# Designing a minibinder for the strand edge of an S4 domain

The edge of a beta strand poses a chemical problem. Its backbone groups are already content to hydrogen-bond with water, so a binder has to replace those bonds while also fitting the side chains around them. On this target, an RNA-binding S4 domain-containing protein, the strand lies beside a helix, and the surface mixes greasy, polar and charged groups.

The target sequence: MQKITFPLQGHPHVELNQLLKLCGLCDSGGAGKQLVAEGLVKVNGKTESRKTCKILAGQKVTLGDVVITVTEE

The starting design, a 94-residue minibinder: SIIPYVPLPTPTIIRRVVRMAVPEVRRRYHGDELRVVPIARLILNSGRTATLYILFDPKKGTVRKATLLWDGDDDGGGDDDDDDDAKKKKKHHQ

Every structure and outcome here is a model's prediction, not an experimental measurement. Each variant mutates the binder and is compared with the best design so far, called the reference.

## 1. D32T

Binder D32 sits in a loop and has no lasting contact with the target. With threonine there, predicted affinity is about the same as at the start. T32 makes no steady contact either, which probably explains why removing the charge matters so little. The starting design remains the reference.

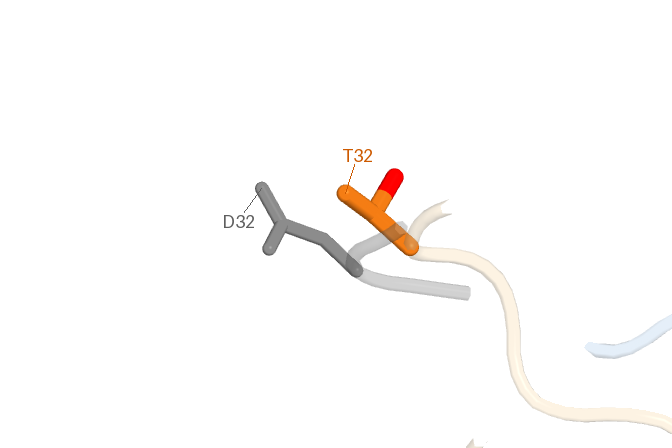
D32T, with the old side chain gray and the new one orange; target residues, blue in the close-ups, are too distant to appear here. The close-ups each come from a single predicted structure, whose polar contacts are dashed; some don't hold up in repeat predictions, and the text doesn't count them.

## 2. P38L

P38, in the binder's second strand, rests against target Q9. With P38L, the binder is expected to bind far less tightly. The variant cannot be placed reliably on the target, so its contacts are unknown. Proline's compact ring may set a backbone shape that leucine cannot hold, and it stays.

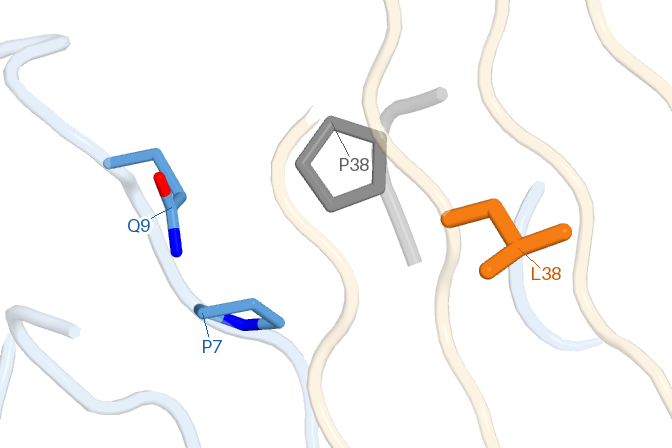
P38L overlaid on the reference pose, with target P7 and Q9.

## 3. L55Q

L55, in the binder's third strand, lies against target C23. Versus the reference, L55Q is predicted to bind worse, and it is dropped.

Glutamine hydrogen-bonds to the backbone of target L22 but gives up the packing on C23. As the binder shifts, its V37 and L68 gain contacts, while its L34 leaves target Q2 and its K65 loses hydrogen bonds to the backbone of target K21 and C26. The new polar bond apparently does not repay the lost nonpolar contact.

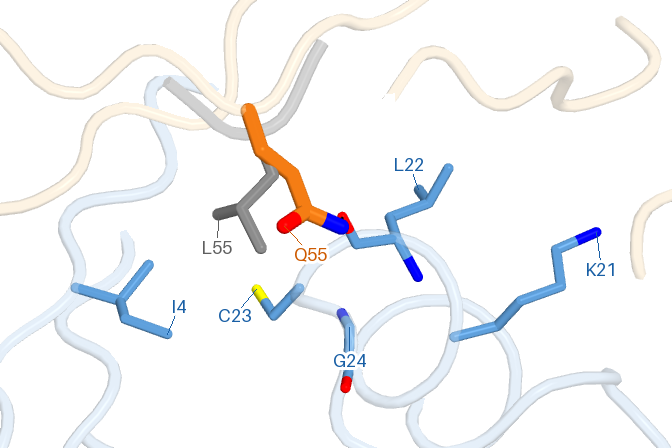
L55Q with target I4, K21, L22, C23 and G24.

## 4. Y53Q

On the same binder strand, Y53 covers target F6 and L22. The computed consequence of Y53Q for complex formation is a large loss.

Glutamine only grazes those residues, and the pose moves. Binder V36 parts from target L22, binder L55 from target C23, and binder K65 from the backbone of target K21. The broad aromatic ring probably both shields this hydrophobic patch and seats its neighbours. Tyrosine is kept.

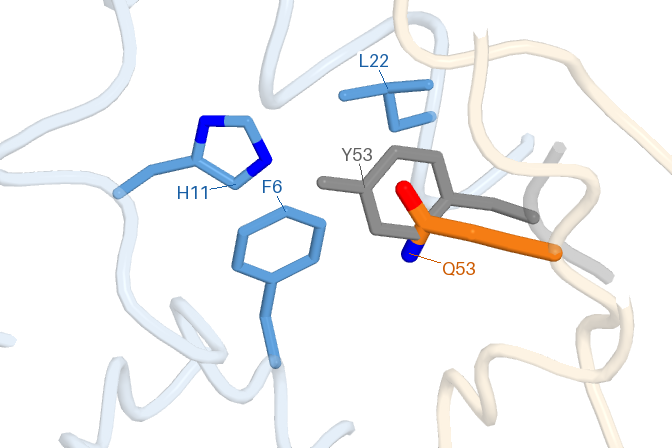
Y53Q with target F6, H11 and L22.

## 5. D83Q

D83 belongs to the binder's long acidic loop and makes no steady target contact. Once D83Q is introduced, the modelled interaction weakens. Q83 also stays clear of the target, though the pose shifts and binder D82 meets target S28. These contacts do not explain the loss, and the mutation is set aside.

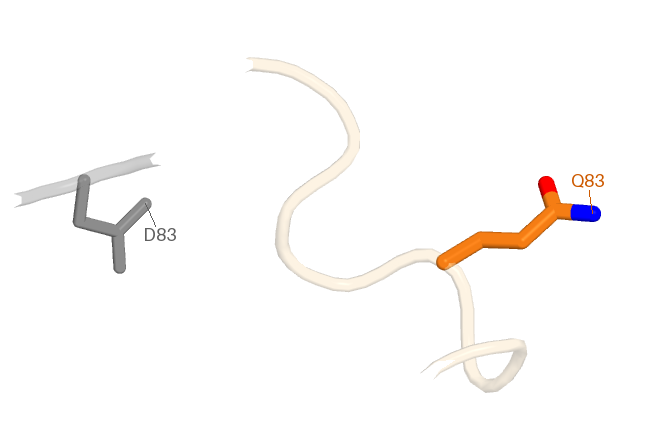
D83Q, with the reference binder overlaid on the variant's pose.

## 6. R35I

R35, in the binder's second strand, only brushes target T5. With isoleucine in its place, predicted affinity improves over the reference.

I35 fits against target T5 and P7. Its beta-branched side chain suits a strand, and its compact hydrocarbon surface plausibly matches threonine's methyl group and proline's ring better than a flexible, charged arginine does. This variant becomes the reference.

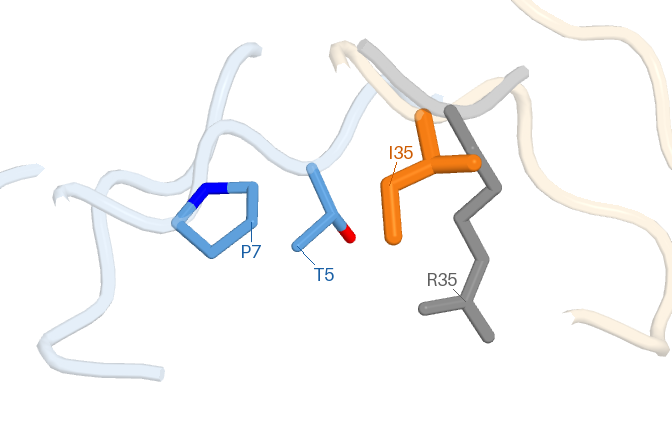
R35I with target T5 and P7.

## 7. E24M

E24 lies in the binder's first helix, without a regular partner on the target. With E24M, the binder is expected to bind about as tightly. Methionine finds no partner either, so its hydrophobic surface seems to go unused. The reference stands.

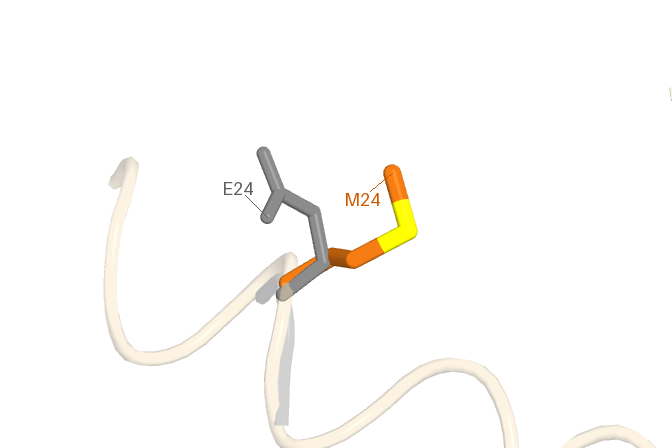
E24M, with no target residue near enough to draw.

## 8. E33L

In the reference, binder loop residue E33 leans on target K3 and hydrogen-bonds to target T5. Against that design, E33L is predicted to bind far worse.

Leucine still touches K3, but the bond to T5 is gone, the pose changes, and binder Y29 loses its hydrogen bond to target Q9. A purely nonpolar side chain may be a poor match for a spot between lysine and threonine. Glutamate stays.

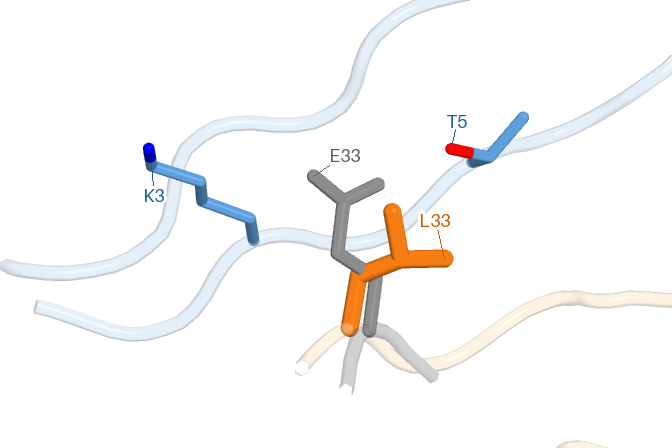
E33L with target K3 and T5.

## 9. P38I

Isoleucine now replaces binder P38, the proline that contacts target Q9. The predicted effect on complex formation is a large loss, and no dependable bound arrangement emerges. Since even a strand-friendly residue cannot substitute, the position probably relies on proline's particular geometry. The reference is unchanged.

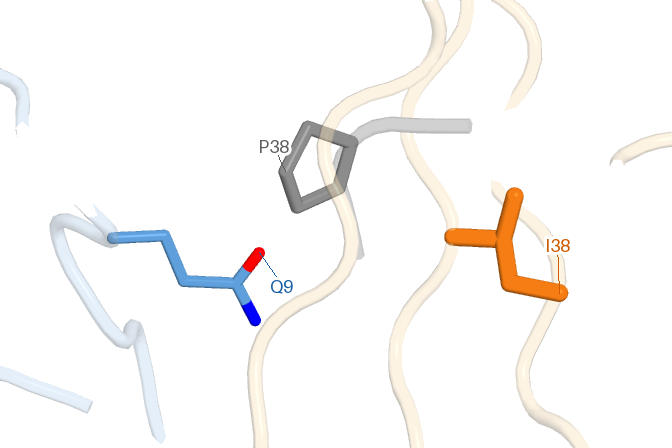
P38I overlaid on the reference pose, with target Q9.

## 10. G78D

G78, in the binder's acidic loop, has no persistent target contact. Once G78D is introduced, the modelled interaction remains essentially unaltered. The aspartate just reaches target K33, but so glancing an encounter is probably worth little, even between opposite charges. It is not carried forward.

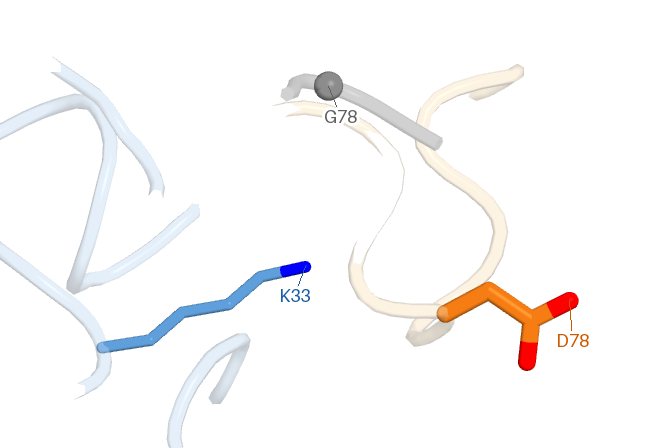
G78D with target K33, the reference binder overlaid on the variant's pose.

## 11. L55H

Histidine replaces binder L55, which packs against target C23. Predicted affinity is roughly retained, and the reference keeps leucine.

H55 hydrogen-bonds to the backbone of target L22 while staying against C23. In the shifted pose, binder Y29 and V37 reach target P7, and binder V36 reaches target I4. As with L55Q, binder K65 loses its hydrogen bonds and binder L34 leaves target Q2. The comparison suggests that polarity is tolerable here provided the side chain still covers C23.

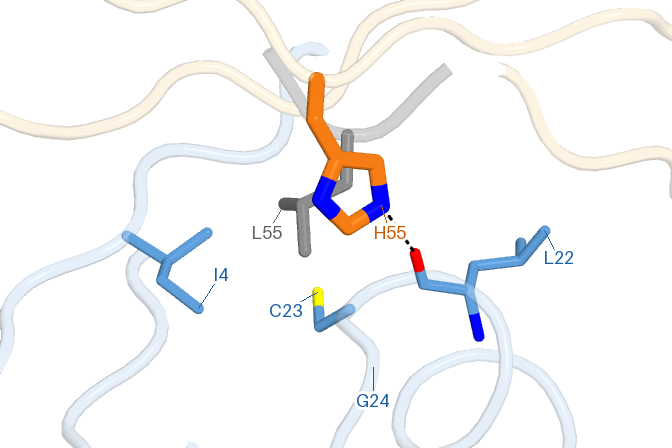
L55H with target I4, L22, C23 and G24.

## 12. V36D

V36, in the binder's second strand, pairs its backbone with target T5 and nestles its side chain among target F6, L22 and C23. With V36D, the binder is expected to bind much less tightly.

No trustworthy pose is found. Burying a carboxylate among those hydrophobic groups would strip away its water without supplying a countercharge, and aspartate is also a poor strand former. Valine is retained.

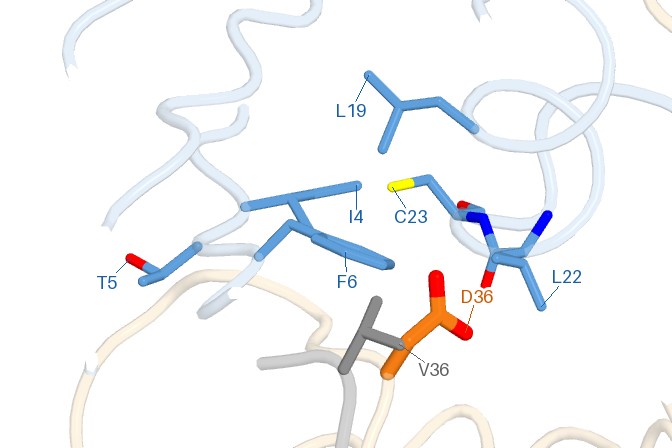
V36D overlaid on the reference pose, with target I4, T5, F6, L19, L22 and C23.

## 13. D73Q

Binder loop residue D73 skims target E15, another acid. Versus the reference, D73Q is predicted to bind about equally well. Q73 has no steady contact, and any repulsion it relieves was presumably small. The mutation is not adopted.

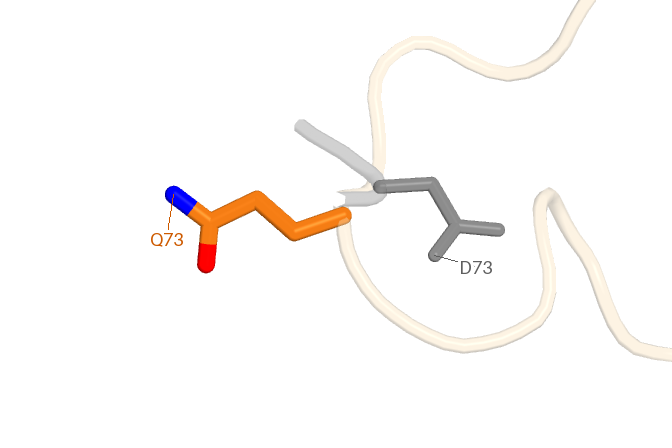
D73Q, with no target residue close enough to show.

## 14. D84A

D84, in the binder's acidic loop, holds no stable contact with the target. The computed consequence of D84A for complex formation is a gain. Alanine does not engage the target either, so the contacts offer no explanation, though an indirect effect on the loop is possible. D84A joins R35I in the reference.

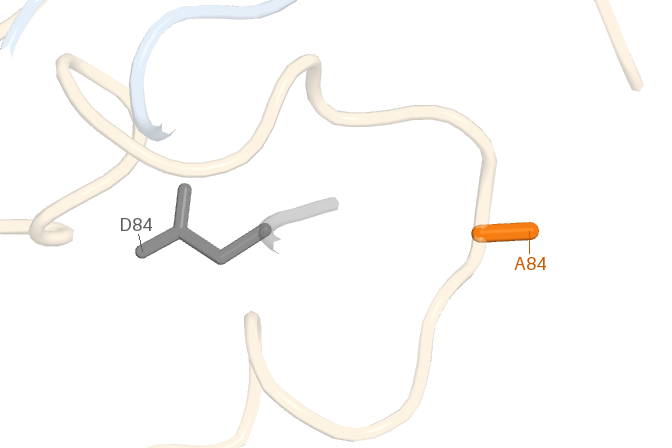
D84A, with the earlier binder overlaid on the variant's pose.

## 15. E33V

Valine replaces binder E33, which touches target K3 and hydrogen-bonds to target T5. Once E33V is introduced, the predicted interaction weakens sharply. V33 keeps only the K3 contact, and the binder shifts. The resemblance to E33L suggests that this position disfavors pure hydrocarbon side chains, and valine is discarded.

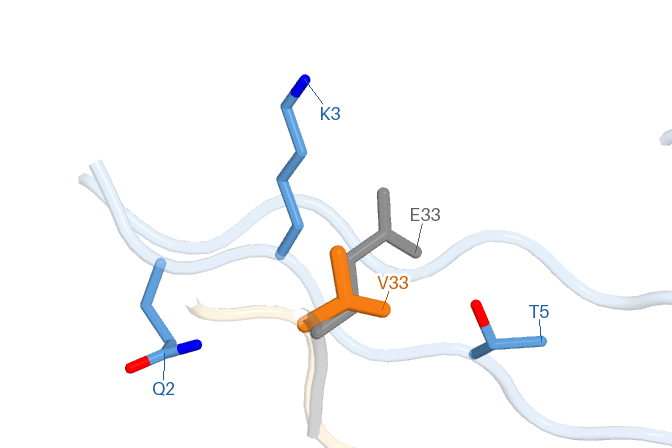
E33V with target Q2, K3 and T5.

## 16. D79E

Binder loop residue D79 lightly touches target N17, Q18 and G29. With glutamate there, predicted affinity diminishes versus the reference. E79 keeps the charge but has no steady contact. The shorter aspartate may fit better, although such faint contacts are thin evidence. D79 stays.

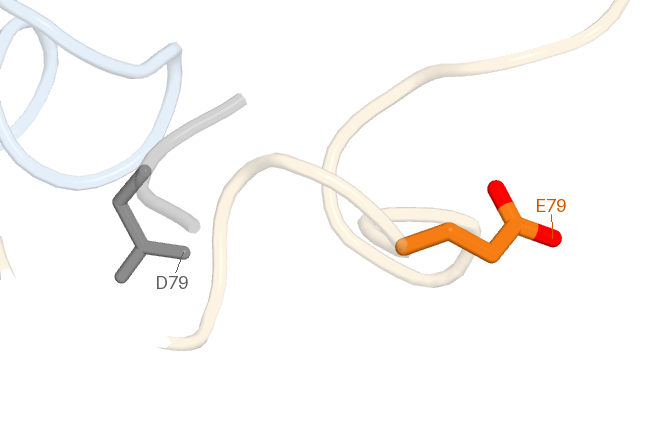
D79E, with the reference binder overlaid on the variant's pose.

## 17. P4I

P4, in the binder's first strand, makes no sustained contact with the target. With P4I, the binder is expected to bind more tightly.

The isoleucine has no steady target contact either, so the interface does not account for the gain. One possibility is that restoring a backbone NH and adding a strand-favoring side chain steadies the binder's own sheet. P4I is added to the reference.

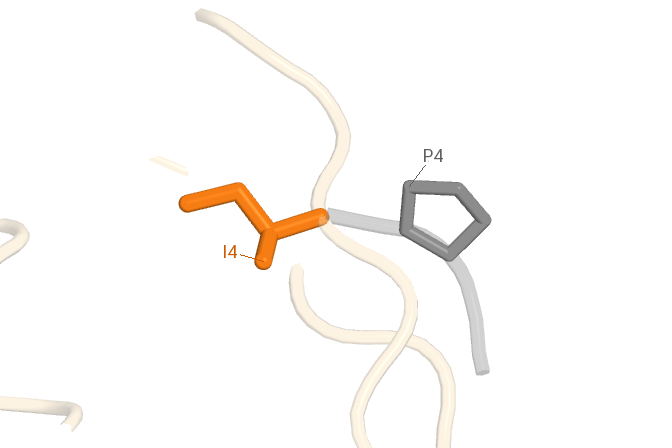
P4I, with no target residue within drawing distance.

## 18. D80E

D80, in the binder's acidic loop, has marginal contact with target K33. Versus the reference, D80E is predicted to bind about as well. E80 no longer makes that contact, which suggests it contributed little. The reference keeps aspartate.

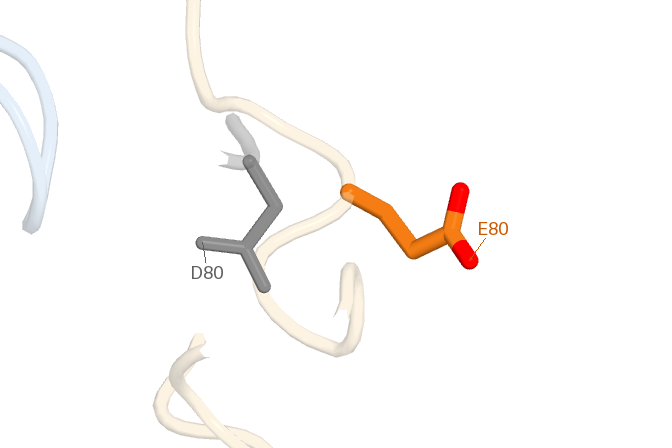
D80E, with the reference binder overlaid on the variant's pose.

## 19. E33T

Threonine takes the place of binder E33, the neighbour of target K3 and hydrogen-bond partner of target T5. For predicted complex formation, E33T makes no real difference, and glutamate stays.

T33 packs against target K3 and I4 without bonding to T5, so that bond appears dispensable. Threonine is close to valine in shape yet fares much better. Its hydroxyl may suit the polar surroundings, or the added I4 contact may compensate.

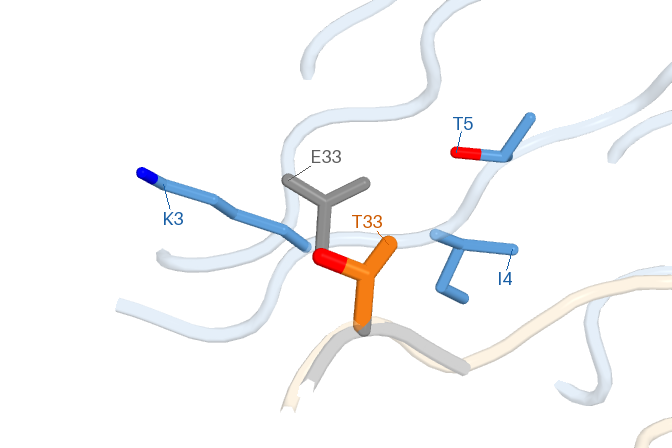
E33T with target K3, I4 and T5.

## What this target wants from a binder

The best design is P4I+R35I+D84A. It is predicted to bind far better than the start, and its interface is modelled with confidence.

Its sequence: SIIIYVPLPTPTIIRRVVRMAVPEVRRRYHGDELIVVPIARLILNSGRTATLYILFDPKKGTVRKATLLWDGDDDGGGDDDDDADAKKKKKHHQ

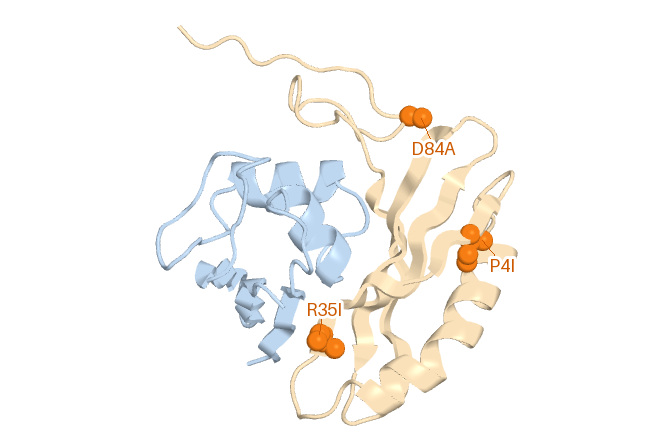
The final complex, with the target pale blue, the binder pale orange and the side chains of P4I+R35I+D84A as orange spheres.

The predictions favor a binder that pairs with the target's strand, here through backbone hydrogen bonds from binder L34 and V36 to target K3 and T5. Along that binder strand, they favor a branched hydrophobic residue at 35 to meet target T5 and P7, and proline at 38 beside target Q9.

The hydrophobic patch of target F6, L22 and C23 is best covered by a compact nonpolar residue at binder position 36, an aromatic ring at 53, and a residue at 55 that stays against C23, such as leucine or histidine. At the rim, binder position 33 does best with polar glutamate or threonine. Binder K65, T67, L68 and L69 add contacts around the target helix, and binder Y29 bonds to target Q9, though no mutation tests them directly.

The computed losses argue against an acid at binder position 36, glutamine at 53 or 55, leucine or valine at 33, and leucine or isoleucine at 38. Beyond the interface, the predictions favor isoleucine at binder position 4, alanine at 84 and the original aspartates at 79 and 83, but the contacts supply no clear reason, so those preferences may not transfer to another binder.